# Tuning a minibinder against a YcgL domain

The surface this binder covers is a stretch of beta strand and loop on a bacterial YcgL domain-containing protein. It is rich in glutamate and aspartate, with hydrophobic residues scattered between them. The binder, 84 residues long, meets it mainly with a beta sheet.

Target sequence: MRLDIYRRPESDGKYSYLAVPEAKNIPEEATNTDWQIEARAVEVEDDASELPDFDINNLSGQIAEKGYAMTSVLH

Starting binder: SPFVRKALRLFREGPSIVQVRLPVGNFNMYITLRKDEDPRKVIVNVYLINKNERLKLSATVPAEEAERVAEEFVSIFKAYALSQ

Computed backbone of the complex, before any changes:
Amino acid sequence: MRLDIYRRPESDGKYSYLAVPEAKNIPEEATNTDWQIEARAVEVEDDASELPDFDINNLSGQIAEKGYAMTSVLH
Amino acid sequence: SPFVRKALRLFREGPSIVQVRLPVGNFNMYITLRKDEDPRKVIVNVYLINKNERLKLSATVPAEEAERVAEEFVSIFKAYALSQ
């Protein structure tokens, strides 16, 4: 599958990432104006369980549940 | 190896990043290849991940070195994974 990756800065100096299937809009619940493009057309296997480059876990599960995936909380 | 060659083949087809996975022992091994700001260079990452460990080898190298570097990283992590 192909994904577009967005990033935003977090208060602890780290980034969080948002993975959206290519050609889909950023979800309404994540339309915060501080999302910036990180990478387009990222090619991953359809059953990929994570994106370690972007700290995203349960990739296929998140996409199946809500149509996008986000960085896991590090707390 | 077929694993590294798959990643390189997909990367030549145009995506800005590719990720491929290979299960090794109780780990998943990931290769990612990313375009660098310098168009002559490639960022090579190899991860080895299970429930207990998350290991990474990373280098930014000239594009002509990407296969050799990826094979070296994969060889190191295969040896580690199979020794566990």

The binder's first strand pairs with the target backbone at Glu43, while its other strands reach the target loop around Pro52 and Asp53. Each variant adds one mutation to the incumbent, the best design so far, and is compared with it. All structures and effects here are computed, and none is confirmed by experiment.

## 1. Leucine in place of Val18

With leucine in place of Val18, the binder is predicted to grip the target better. On the first strand, valine only grazes the target's Glu43, whereas leucine packs against it, probably thanks to its longer reach. The binder's Ser16 also gains a backbone hydrogen bond with target Ala41. This variant becomes the incumbent.

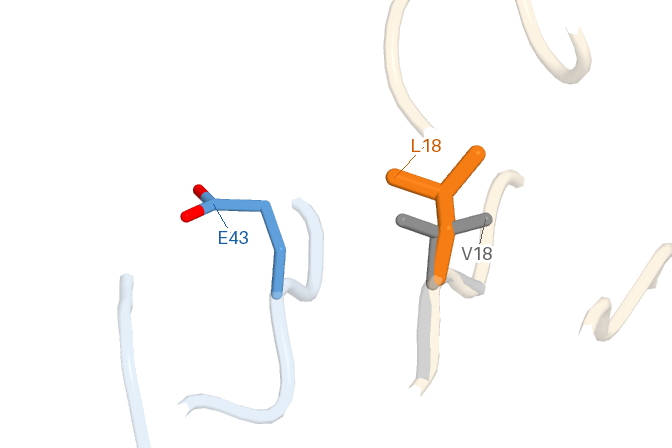
Leucine (orange) in place of Val18 (gray), beside the target's Glu43 (blue). Here and below, any dashes link polar atoms that lie close in one sampled model; the description keeps to bonds found in a majority of the models.

## 2. Tyrosine in place of Ser16

For the variant with tyrosine in place of Ser16, the modelled interface binds worse. This loop position keeps its backbone hydrogen bond with target Ala41 but loses serine's bond to the backbone of target Arg40. The binder's Arg34 also lets go of the target's Glu38 backbone. A small hydroxyl side chain seems to suit these close quarters, and serine stays.

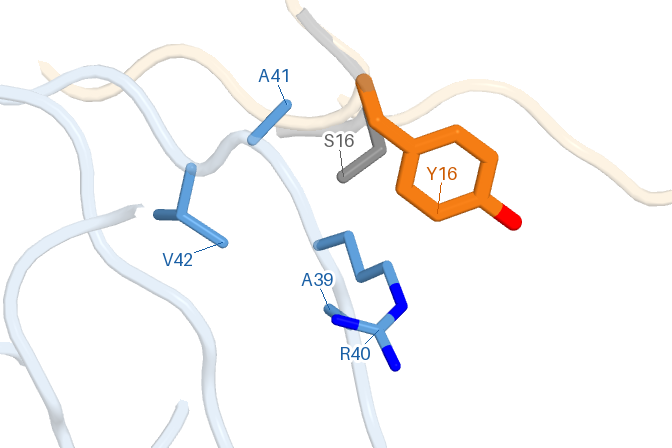
Tyrosine in place of Ser16, with target residues Ala39 through Val42.

## 3. Arginine in place of Thr32

In terms of predicted binding, arginine in place of Thr32 makes the binder far inferior to the incumbent. Threonine, on the second strand, packs against the target's Asp53 and hydrogen bonds to it. With arginine, the binder cannot be placed reliably on the target, so there are no new contacts to interpret. The side chain may be too long for the space, despite its complementary charge.

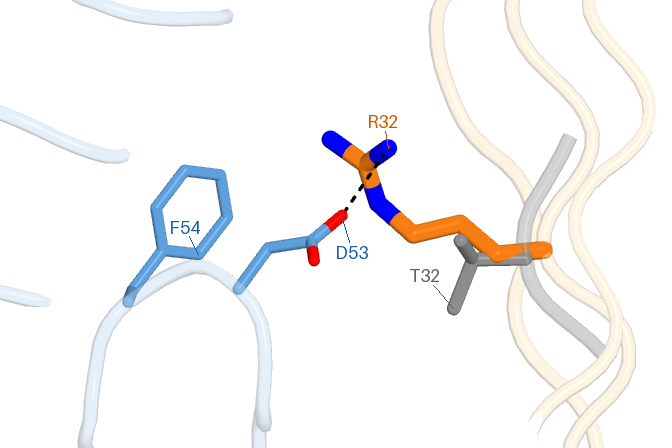
Arginine in place of Thr32, with the target's Asp53 and Phe54.

## 4. Methionine in place of Tyr47

As far as predicted binding goes, methionine in place of Tyr47 is roughly neutral. This third-strand position still touches target Pro52 but gives up its packing and hydrogen bond with Asp53. The binder's Tyr30 and Asn45 lose hydrogen bonds too, and its Ile49 leaves target Glu50. In possible compensation, binder Arg54 engages the target's Pro52 and forms a salt bridge with Asp55. The incumbent keeps tyrosine.

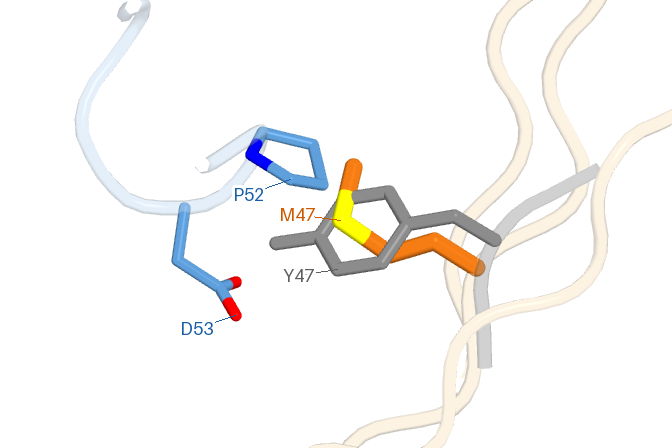
Methionine in place of Tyr47, with the target's Pro52 and Asp53.

## 5. Tyrosine in place of Ile49

The sequence containing tyrosine in place of Ile49 is expected to bind about as tightly as the incumbent. From the third strand, either side chain rests against the target's Glu50 and Pro52. The ring and hydroxyl find no additional partner, and the mutation is not carried forward.

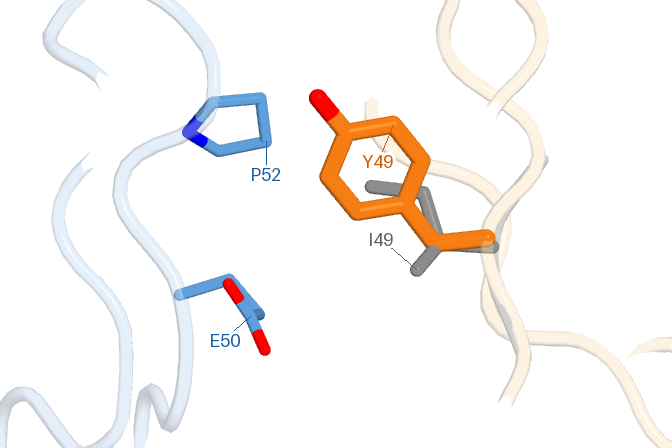
Tyrosine in place of Ile49, with the target's Glu50 and Pro52.

## 6. Methionine in place of Ile17

With methionine in place of Ile17, the binder's computed grip is about the same. This first-strand residue retains its backbone pairing with target Glu43 and its hydrophobic contacts with Val42 and Phe54, while trading Ala39 for Asp53. Binder Tyr30 slips off target Glu50. A flexible hydrophobic chain apparently does much the same job as isoleucine, which stays.

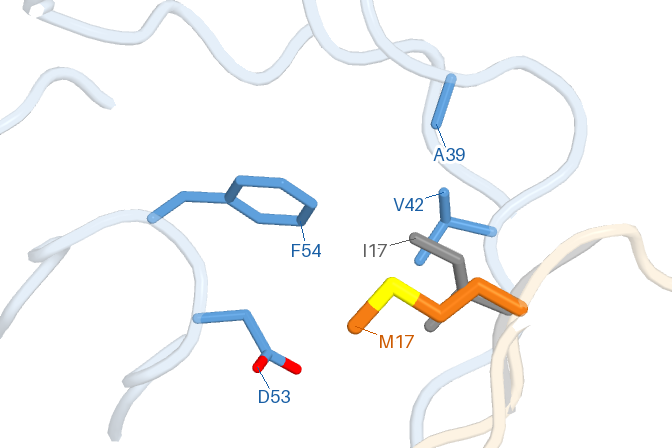
Methionine in place of Ile17, with the target's Ala39, Val42, Asp53 and Phe54.

## 7. Valine in place of Arg54

For the variant with valine in place of Arg54, the interface is predicted to bind much as before. Arginine reaches from the fourth strand to form a salt bridge with target Glu50, while valine makes no lasting contact. Binder Ile49 loses touch with Glu50 as well. The bridge may be worth little because water competes for both charges. The incumbent is unchanged.

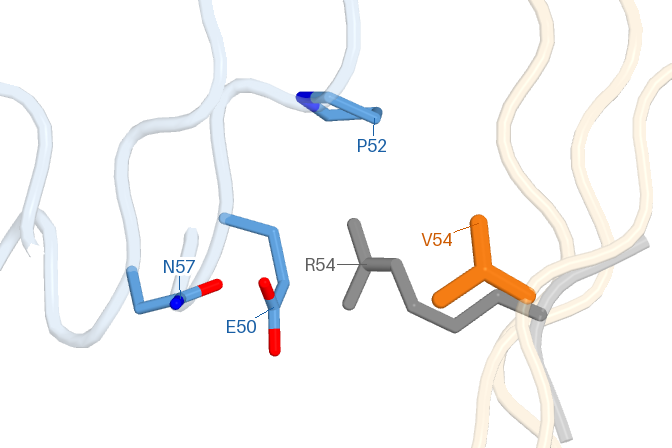
Valine in place of Arg54, with the target's Glu50, Pro52 and Asn57.

## 8. Tyrosine in place of Gln19

In terms of modelled binding, tyrosine in place of Gln19 leaves the binder far behind the incumbent. Glutamine, on the first strand, pairs with the target's Glu43 backbone, lies against Val44 and hydrogen bonds to the Glu50 backbone. Tyrosine loses that last bond, yet adds packing with target Val42 and Leu51 through Phe54, plus hydrogen bonds with Glu45 and Asp53.

Elsewhere, binder Arg21 gains contacts and binder Arg34 loses a hydrogen bond. The contacts alone do not explain so large a drop, though a rigid ring may strain the fit.

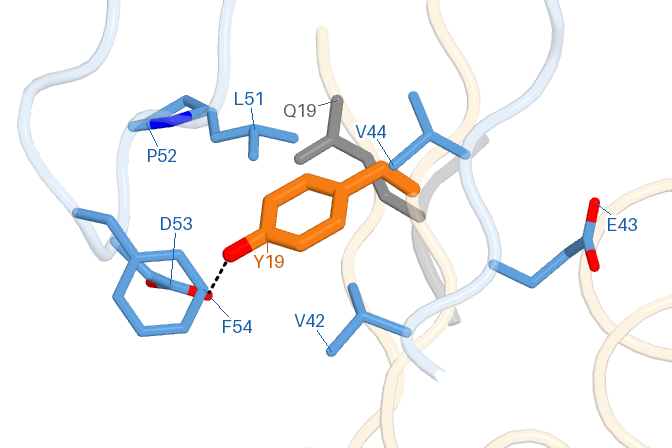
Tyrosine in place of Gln19, with target residues Val42 through Val44 and Leu51 through Phe54.

## 9. Aspartate in place of Asn45

As far as computed binding goes, aspartate in place of Asn45 is detrimental. Asparagine, on the third strand, hydrogen bonds to the target's Asp53. Aspartate has nearly the same shape, but it lacks the amide donor and sets one negative charge beside another. The lost bond and the repulsion probably both count against it, and asparagine stays.

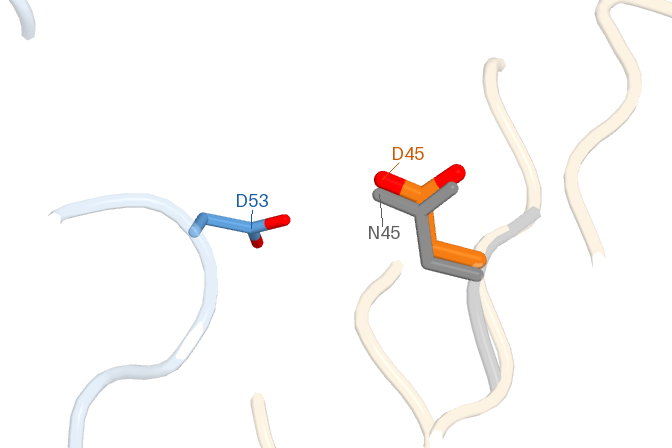
Aspartate in place of Asn45, with the target's Asp53.

## 10. Tryptophan in place of Asn45

The sequence containing tryptophan in place of Asn45 is predicted to bind far more loosely. The large ring leans on target Asp53 without replacing the hydrogen bond. Covering a carboxylate without offering it a partner is generally costly, and together with the aspartate result this suggests the position needs a compact donor.

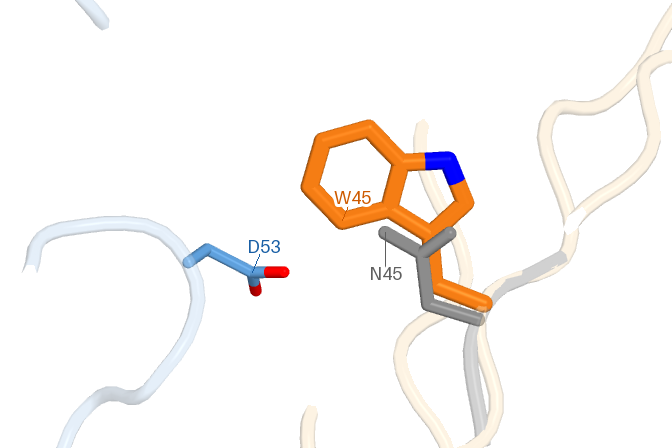
Tryptophan in place of Asn45, with the target's Asp53.

## 11. Leucine in place of Lys6

With leucine in place of Lys6, the binder is expected to grip the target worse. Lysine extends from the first helix to form a salt bridge with target Glu45, while leucine finds no stable contact. Removing a positive charge near this acidic surface is the likely cost, and lysine is retained.

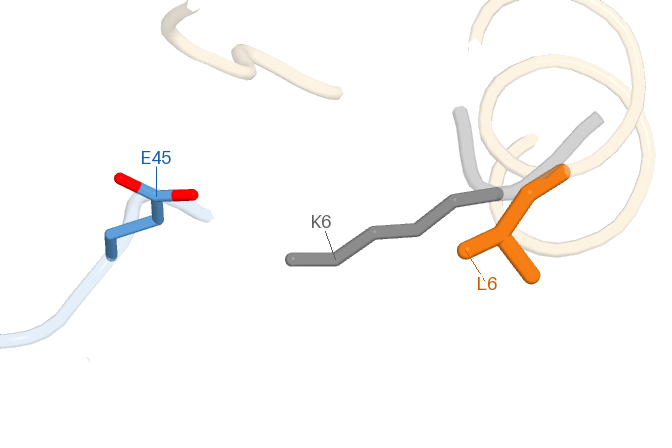
Leucine in place of Lys6, with the target's Glu45.

## 12. Tryptophan in place of Ile17

For the variant with tryptophan in place of Ile17, the computed interface binds worse. Tryptophan still meets the target's Val42 and Phe54 and adds a hydrogen bond to Asp53, but loses Ala39 and the backbone pairing with Glu43. The binder's neighbouring Pro15 and Ser16 lose their contacts too. Where methionine fits, the bulkier ring seems to pry this end of the strand away.

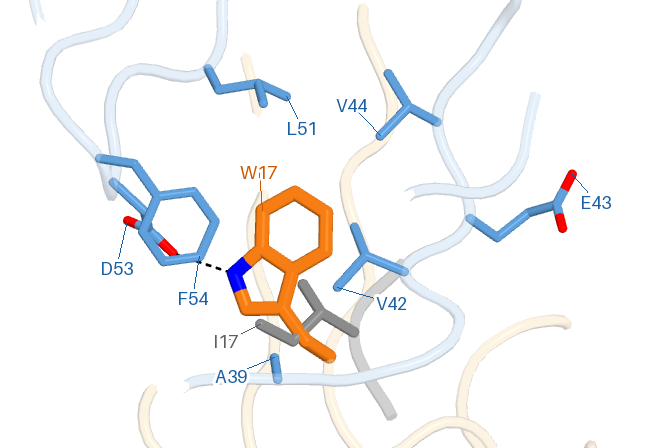
Tryptophan in place of Ile17, with target residues including Ala39, Val42, Glu43, Asp53 and Phe54.

## 13. Isoleucine in place of Thr32

In terms of predicted binding, isoleucine in place of Thr32 makes the binder superior to the incumbent. It gives up the hydrogen bond to target Asp53 but still packs there. Binder Arg54 gains packing and a hydrogen bond with target Pro52, while the binder's Lys6 and Ile49 release the target's Glu45 and Glu50, respectively.

These exchanges offer no clear explanation, but isoleucine is branched like threonine and may fill a space that arginine overflows. It joins Leu18 in the new incumbent.

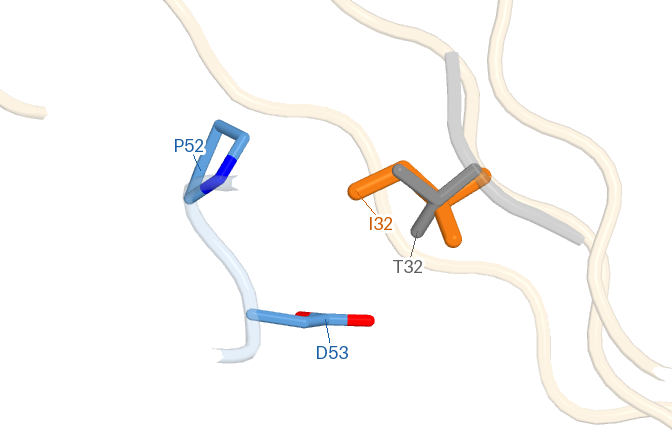
Isoleucine in place of Thr32, with the target's Pro52 and Asp53.

## 14. Histidine in place of Gln19

As far as modelled binding goes, histidine in place of Gln19 is strongly detrimental. It preserves the contacts with target Val44 and the Glu50 backbone and adds Leu51, but the backbone pairing with Glu43 disappears. The binder's Pro15 and Ser16 also disengage, and new salt bridges from its Arg21 and Arg34 do not rescue the variant. As with tyrosine, a ring seems a poor substitute for slender, flexible glutamine.

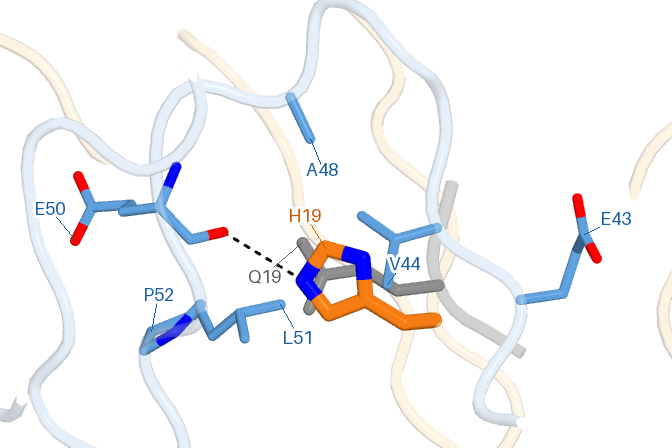
Histidine in place of Gln19, with target residues including Glu43, Val44, Glu50 and Leu51.

## 15. Arginine in place of Val20

The sequence containing arginine in place of Val20 is predicted to bind more tightly. Valine, on the first strand, hardly reaches the target's Glu45. Arginine lies against it and forms a salt bridge, plausibly supplying the positive partner that Glu45 had in binder Lys6 before variant 13. This variant becomes the incumbent.

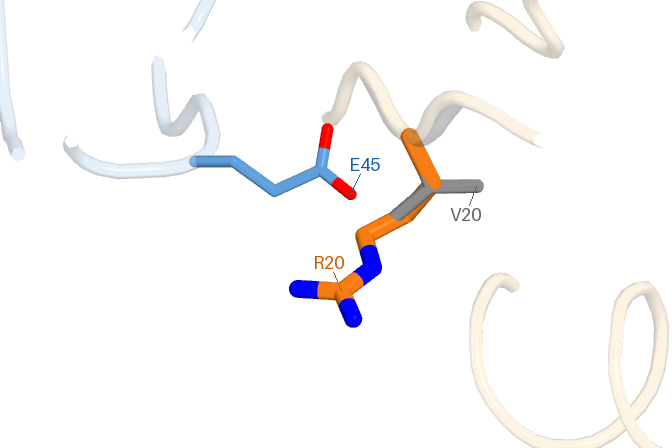
Arginine in place of Val20, with the target's Glu45.

## 16. Glutamate in place of Arg34

With glutamate in place of Arg34, the binder's predicted grip is far worse. From the second strand, arginine holds target Glu38 through a salt bridge and a hydrogen bond to its backbone. Glutamate loses both and brings a negative charge near target Asp53, which also loses its bond with binder Asn45. Attraction apparently turns to repulsion, and arginine stays.

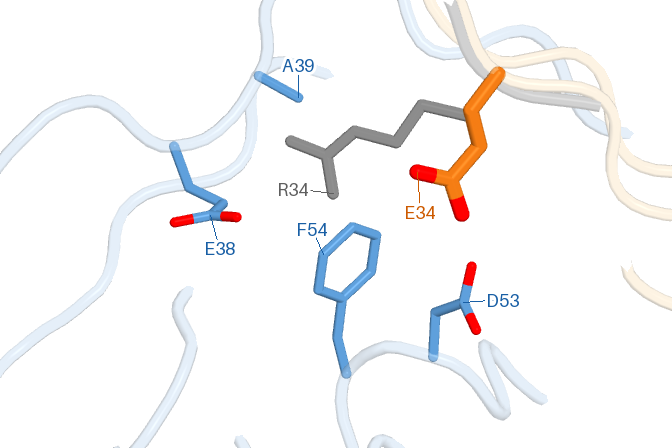
Glutamate in place of Arg34, with the target's Glu38, Ala39, Asp53 and Phe54.

## What this target wants from a binder

The best design is variant 15, which combines leucine in place of Val18, arginine in place of Val20 and isoleucine in place of Thr32. It is predicted to bind far better than the start, with a confidently modelled interface.

Final binder: SPFVRKALRLFREGPSILQRRLPVGNFNMYIILRKDEDPRKVIVNVYLINKNERLKLSATVPAEEAERVAEEFVSIFKAYALSQ

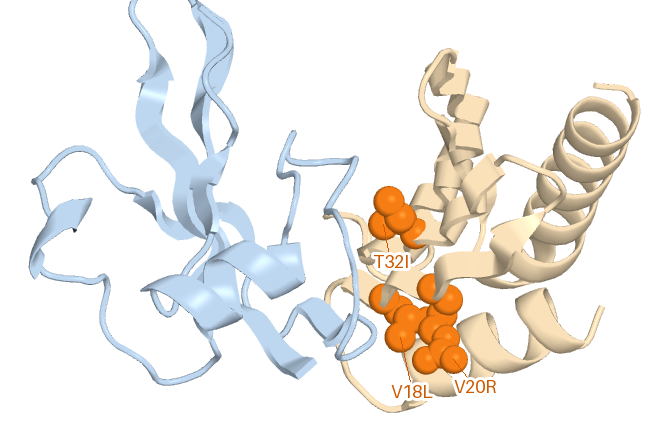
The final complex, with the target in pale blue, the binder in pale orange and the side chains that differ from the start as orange spheres.

The predictions favor a first strand that stays paired with the target backbone around Glu43. On the binder, that means a small polar Ser16 leading into it, isoleucine or methionine at 17 against the target's Val42 and Phe54, and glutamine at 19. Longer side chains help at 18 and 20, where leucine reaches target Glu43 and arginine pairs with Glu45.

Across the sheet, they favor a compact, branched hydrophobic residue at 32, arginine at 34 for target Glu38, and asparagine at 45 for target Asp53. Lysine is preferred to leucine at 6, although its salt bridge is absent from the final model. Binder positions 47, 49 and 54 each tolerate the one substitution tried.

The predictions argue against aromatic rings at binder positions 16, 17, 19 and 45, negative charges at 34 and 45, and arginine at 32. Even on this acidic surface, a positive charge appears to help only where it has room to fit.